A minibinder for a Nocardia polyketide cyclase

The starting design is a 73-residue minibinder that rests its second and third helices against a polyketide cyclase from Nocardia. All the structures described here are computed models, and the outcomes are predictions drawn from them, not measurements.

Target sequence: MGTIALTKHLSSTPHAVFDTIIDPATWEHWFSIHRCFVGVPPQRLAEDSVLTSKVALLGMTNEIEWTVTAAERSSRIALLGRGKAGVRCEFTYLMRDSGGGTELAAGGDFSGPLITGLLARALEKQGRDQLGATLDLLAAHVADAGPPR

Starting design: SIDVDNVVRLVGEHFRQLAKDLKKAKTDDEDEDLILKFTSNLDKLKVKYPSVSDDVYNGLLYGTFLYVKAVLN

Predicted structure:
Amino acid sequence: MGTIALTKHLSSTPHAVFDTIIDPATWEHWFSIHRCFVGVPPQRLAEDSVLTSKVALLGMTNEIEWTVTAAERSSRIALLGRGKAGVRCEFTYLMRDSGGGTELAAGGDFSGPLITGLLARALEKQGRDQLGATLDLLAAHVADAGPPR
Amino acid sequence: SIDVDNVVRLVGEHFRQLAKDLKKAKTDDEDEDLILKFTSNLDKLKVKYPSVSDDVYNGLLYGTFLYVKAVLN
Repeated sequence: MGTIALTKHLSSTPHAVFDTIIDPATWEHWFSIHRCFVGVPPQRLAEDSVLTSKVALLGMTNEIEWTVTAAERSSRIALLGRGKAGVRCEFTYLMRDSGGGTELAAGGDFSGPLITGLLARALEKQGRDQLGATLDLLAAHVADAGPPR
Repeated sequence: SIDVDNVVRLVGEHFRQLAKDLKKAKTDDEDEDLILKFTSNLDKLKVKYPSVSDDVYNGLLYGTFLYVKAVLN
């Protein structure tokens, strides 16, 4: 089993950050390991929404079926993932208002028959690097949308 | 196909080097970096041989990861 977590301050409001994460059409712009969707994703995520993302990590491609287990407006998004080769993952985004911007805590757990020992540590290392890239891209994408003119 | 044969051979070369380097590595960080180097080299092969399906690459990676798990437990 592996675990990753990062925190980032974003200049954008929790509402704007939340609205971006629950919009699957934006994922190609900020979710660094995401390649494409299998099938047609919902236009907007809510609790019990299901979507399948083809991801690439540790050199392997996998199709992760995500189920949204929580979508608490401007505060929390939780997803439960199932993939091939017995992969299971659970991922959470927590947003708090911080001086007009957002303190975003993102992280989760992942497991599978191969995700033990050295491979779990290698996956955590690359996963942490990709989570950092994802949060940087998310911050930039939401900031580029800008305030109302 | 000739491209599949080339990928299998080249991955085999990277695998043998990985196995050798893992026996010499002294820290957990070195072990992790060697795994990441191996997977990065496969990503480069995907660019060079894009006609070789993901199933072939995933199968080679799965076999490599089973070996690493079995030998370095």

On the binder's second helix, Ile35 lies against the target's Leu118, Leu119 and Ala122, while nearby acidic side chains pair with the target's Arg121 and Lys125. The third helix lays Leu61, Tyr62 and Phe65 across a largely nonpolar surface formed by the target's Leu58, Gly59, Met60, Leu114 and Leu119. Each step makes one edit to the incumbent, the best design so far.

1. Per the model, binding after L36Q moves downward relative to the starting design. Leu36, on the binder's second helix, lies against the target's Lys125 and Gln126, whereas the glutamine variant cannot be placed reliably. A polar amide may be a poorer partner than leucine for the hydrocarbon stems of those side chains. Leu36 stays.

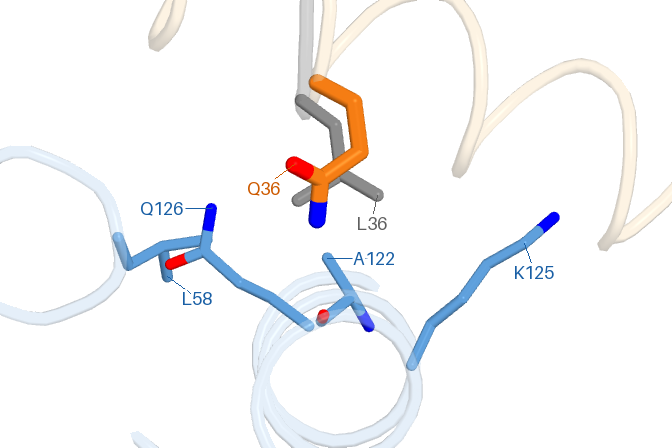
L36Q, laid onto the earlier design's pose, with the old side chain gray, the new one orange and the target's Leu58, Ala122, Lys125 and Gln126 blue. In every panel, a dashed line is a polar contact in that particular model; the description keeps to bonds found in a majority of the models.

2. With D31K, the binder is predicted to grip the target better. Aspartate and lysine at this second-helix position both touch the target's Leu118, but lysine's longer hydrocarbon stem plausibly suits it better. Nearby, the binder's Asp28 reaches that leucine, Asp29 pairs with target Arg121 and Glu32 settles against target Lys125, although Leu36 leaves target Gln126. The variant becomes the incumbent.

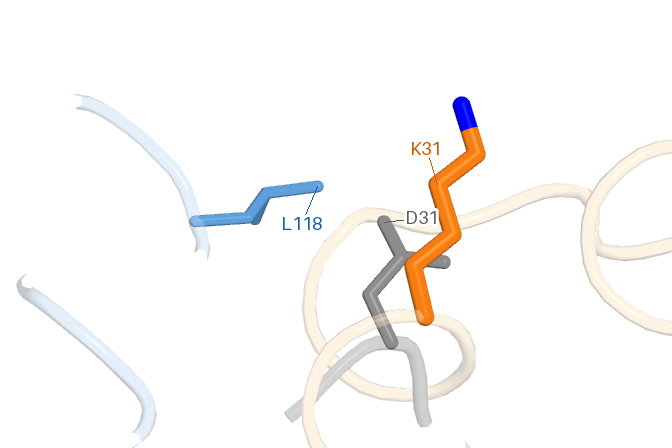
D31K beside the target's Leu118.

3. Judged against the incumbent, T39L confers greatly diminished binding in the model. Both side chains meet the target's Leu58 from the second helix, but the binder's Glu32 no longer rests on target Lys125, and its Asp54 loses a salt bridge to target Lys54. The larger leucine may wedge the helix out of position. Thr39 stays.

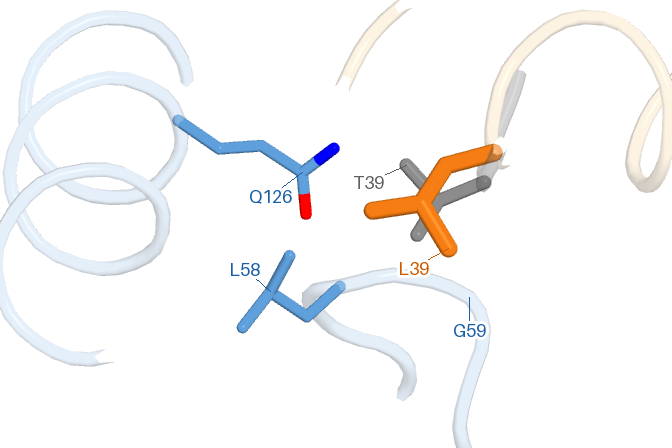
T39L with the target's Leu58, Gly59 and Gln126.

4. If D43S is introduced, binding is expected to weaken. Aspartate and serine alike only graze the target's Gly59 from the second helix, so the contacts do not explain the loss. The edit is dropped.

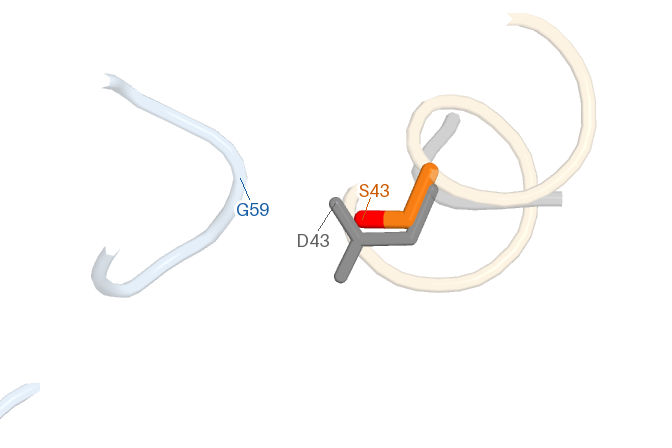
D43S near the target's Gly59.

5. Next to the incumbent, the I35F variant is predicted to bind far worse. The binder's Ile35 nestles among the target's Leu118, Leu119 and Ala122, and with phenylalanine no dependable arrangement emerges. Both residues are hydrophobic, so the difficulty is probably the size and shape of the rigid ring. Ile35 stays.

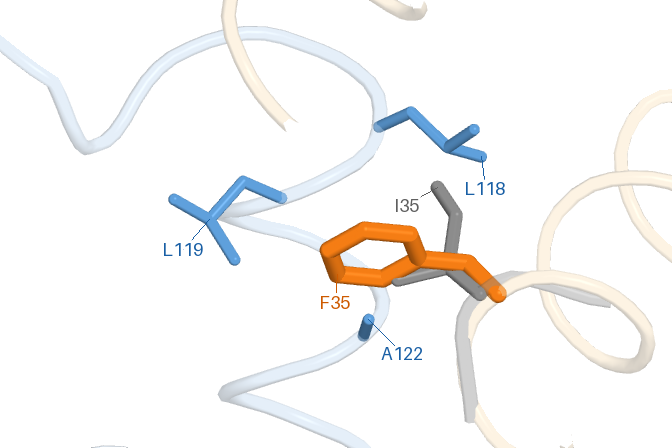
I35F among the target's Leu118, Leu119 and Ala122.

6. In the model, D43N leaves complex formation essentially unaffected. Asparagine skims the target's Gly59 as aspartate does, while the binder's Glu32 slips off target Lys125. Taken with the serine result, this suggests that size or shape matters more than charge at position 43. The incumbent keeps Asp43.

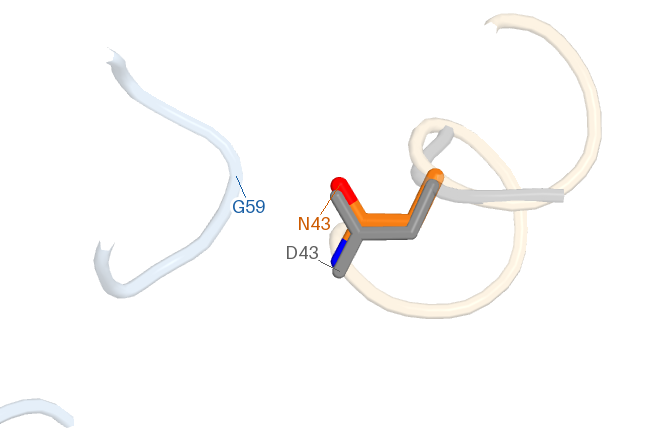
D43N near the target's Gly59.

7. Predicted binding after E32D moves sharply downward from the incumbent's. Glu32, on the binder's second helix, lies along the target's Arg121, Ala122 and Lys125, forming a salt bridge with the arginine and a hydrogen bond to the alanine's backbone. The aspartate variant's placement is uncertain. Since the charge is unchanged, the shorter reach is the likely cause, and Glu32 stays.

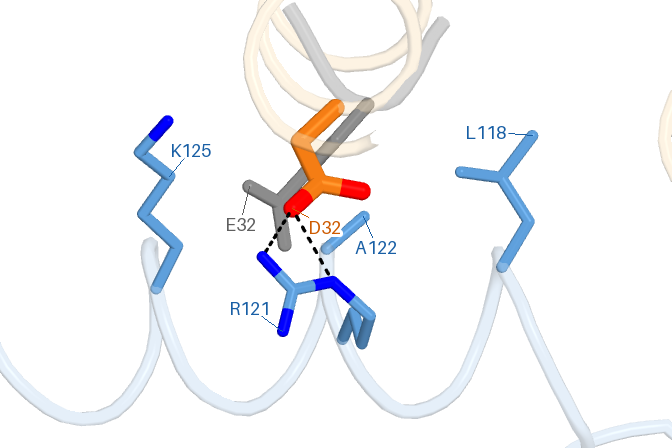
E32D with the target's Leu118, Arg121, Ala122 and Lys125.

8. With L61V, the modelled binder grips the target better. Valine keeps leucine's contacts from the third helix to the target's Gly59 and Met60, and the binder's Thr39 now reaches that glycine too. A shorter nonpolar side chain may let the helices settle closer to this loop. The edit joins D31K in the incumbent.

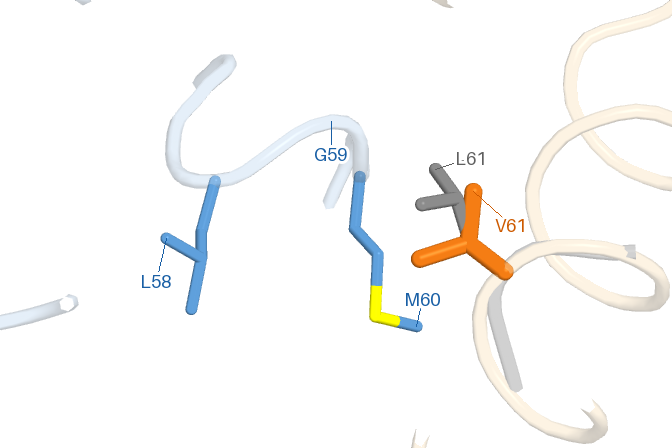
L61V against the target's Leu58, Gly59 and Met60.

9. Judged against the new incumbent, V61E confers much weaker predicted binding. Where the binder's valine covers the target's Gly59 and Met60, glutamate yields no trustworthy model of the complex. Burying a carboxylate here would presumably strip away its water without supplying a countercharge. Val61 stays.

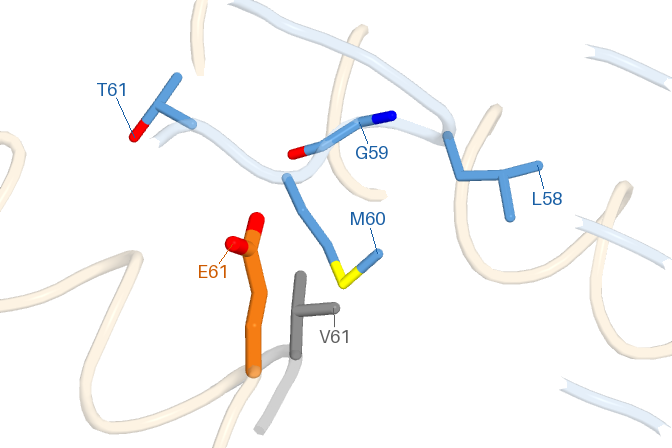
V61E with the target's Leu58, Gly59, Met60 and Thr61.

10. If F65Y is introduced, binding is predicted to weaken. Phe65, on the binder's third helix, sits among the target's Leu58, Met60 and Leu119. Tyrosine keeps these partners, touches target Leu114 and forms a hydrogen bond to the backbone of target Leu58, but the binder's Thr39 and Val61 both lose target Gly59. Accommodating the hydroxyl seems to cost more than its bond repays. Phe65 stays.

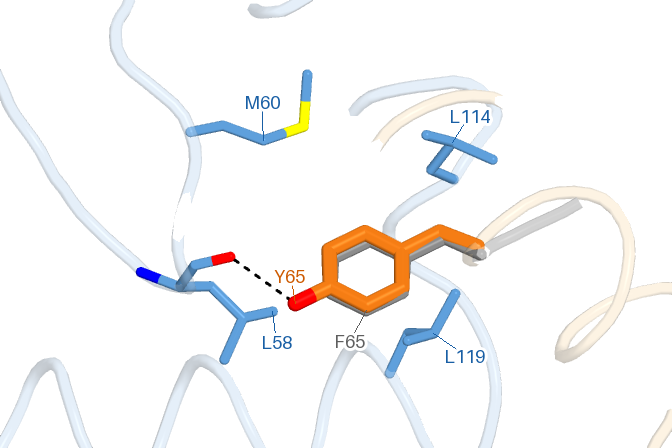
F65Y among the target's Leu58, Met60, Leu114 and Leu119.

11. Next to the incumbent, the Y62V variant is expected to bind about equally well. Valine still meets the target's Met60 and Leu114 from the third helix, which suggests that the ring is dispensable. The binder's Asp28, Asp29 and Glu32 lose their salt bridges to target Arg121 at no evident net cost. Tyr62 remains.

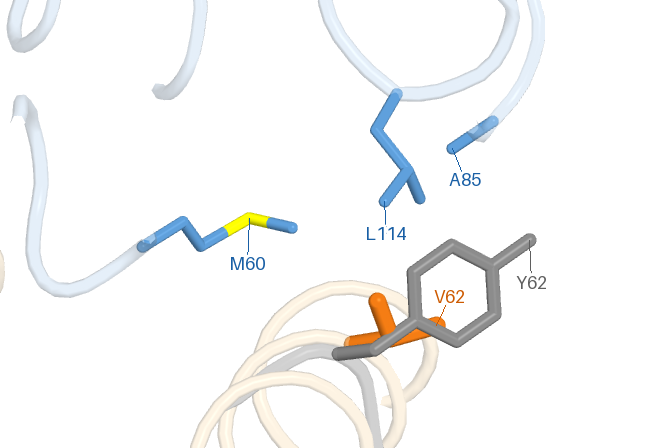
Y62V with the target's Met60, Ala85 and Leu114.

12. L72D is predicted to favor complex formation strongly. Leu72, in the binder's terminal loop, leans on the target's Leu118, and aspartate keeps that contact while adding a hydrogen bond to its backbone. That leucine begins a target helix, where free backbone amides generally welcome a carboxylate, so helix capping may explain the gain. The binder's Asp29 also switches from target Arg121 to Lys125, its Glu32 pairs with the same lysine, and its Leu36 regains target Gln126. The edit is carried forward.

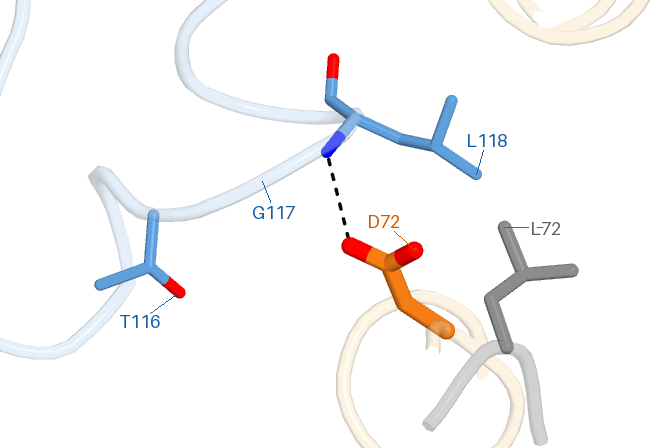
L72D beside the target's Thr116, Gly117 and Leu118.

13. Per the model, binding after D28E moves neither clearly up nor down. This second-helix residue trades contact with the target's Leu118 for a salt bridge to target Arg121. The binder's Val68 picks up that leucine, but its Asp29 and Glu32 loosen their contact with target Lys125, and its Ile35 leaves target Leu119. Gains and losses appear to cancel, and Asp28 stays.

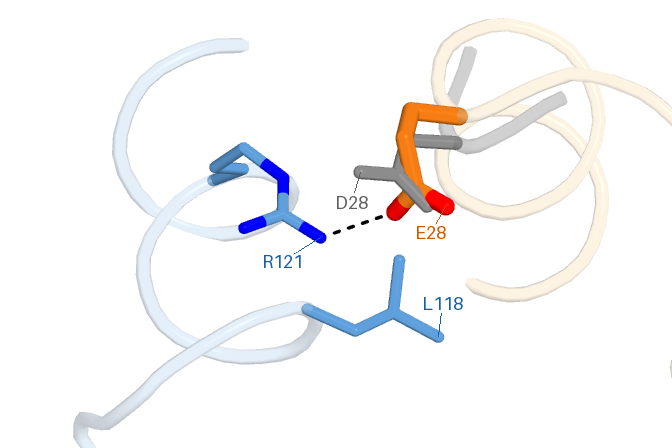
D28E with the target's Leu118 and Arg121.

14. With L36W, the binder's computed grip is far worse. Its Leu36 spans the target's Ala122, Lys125 and Gln126, whereas tryptophan merely brushes the glutamine. The binder's Leu66 gains target Leu114, but Asp28 leaves target Leu118, and Asp29 and Glu32 give up contacts with target Lys125. The indole is probably too bulky to lie between the helices. Leu36 stays.

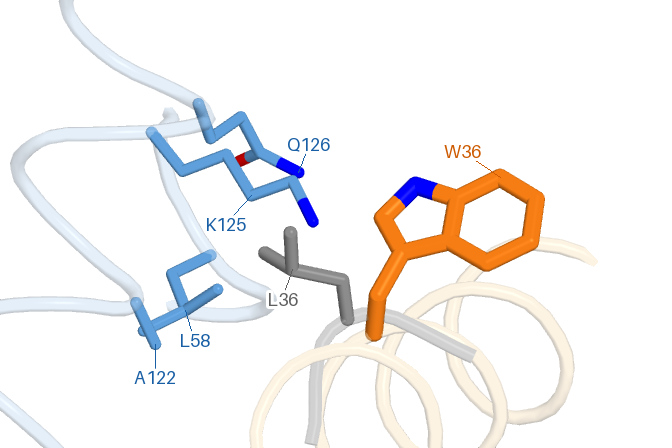
L36W with the target's Leu58, Ala122, Lys125 and Gln126.

15. Judged against the incumbent, L66I confers no appreciable change in predicted binding. Isoleucine on the third helix rests against the target's Leu114, which leucine scarcely reaches, but this contact seems to be worth little. The edit is not kept.

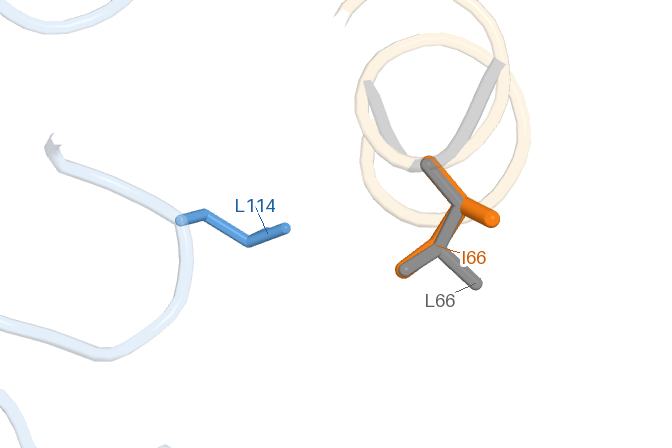
L66I beside the target's Leu114.

16. If T39V is introduced, binding is expected to stay about the same. Valine keeps the target's Leu58 but yields target Gly59 to the binder's Leu42, while the binder's Leu36 parts from target Gln126. Valine matches threonine in shape and leucine does not, so compactness appears to matter more here than the hydroxyl. Thr39 remains.

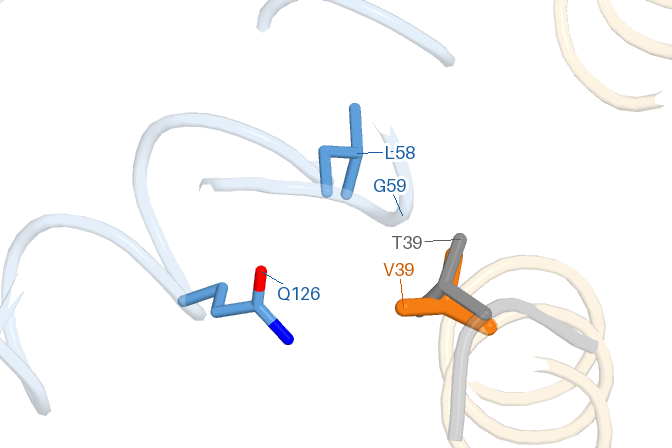
T39V with the target's Leu58, Gly59 and Gln126.

17. Next to the incumbent, the D28S variant binds about equally well in the model. Serine replaces aspartate's contact on the target's Leu118 with a hydrogen bond to target Arg121. The binder's Glu32 gains target Ala122, while its Asp54 loses the salt bridge to target Lys54 and its Asn58 a hydrogen bond to target Thr61. Position 28 seems not to need a charge, and the incumbent stands.

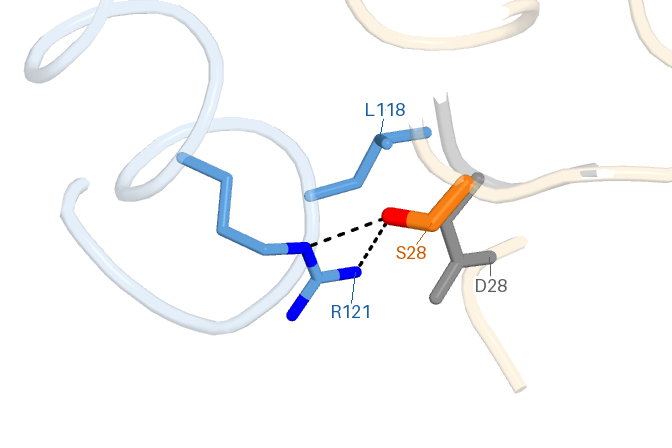
D28S with the target's Leu118 and Arg121.

The best design of the series carries D31K, L61V and L72D. Its interface is modelled with confidence, and it is predicted to bind far better than the starting design.

Final design: SIDVDNVVRLVGEHFRQLAKDLKKAKTDDEKEDLILKFTSNLDKLKVKYPSVSDDVYNGLVYGTFLYVKAVDN

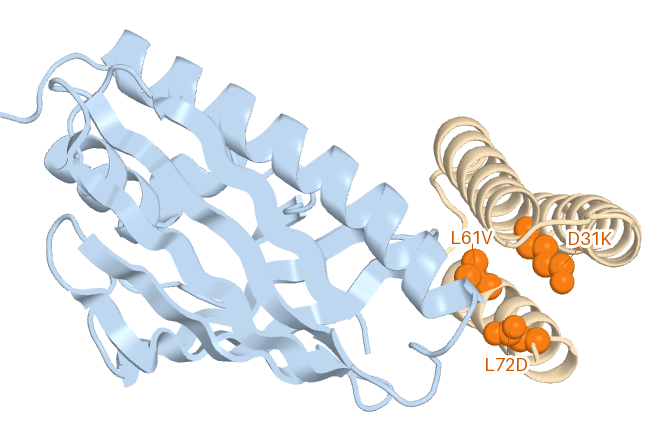
The whole final complex, with the target pale blue, the binder pale orange and the side chains changed by D31K, L61V and L72D as orange spheres.

The predictions favor a closely fitted nonpolar core. The binder's Ile35 and Leu36 follow the target helix from Leu118 to Gln126, and its Phe65 sits among the target's Leu58, Met60 and Leu119. Near the target's Gly59, compact branched side chains do best: valine at binder position 61, and threonine or valine at 39.

Around that core, they favor an aspartate at binder position 72 to meet the backbone of target Leu118, lysine over aspartate at 31, and the full reach of glutamate at 32 toward the target's Arg121 and Lys125. Binder positions 28, 62 and 66 tolerate the replacements tried, and 43 accepts asparagine but fares worse with serine. The models argue against extra bulk at binder positions 35, 36 and 39, a shortened acid at 32, and polar or charged groups at 36, 61 and 65, even where these add a hydrogen bond.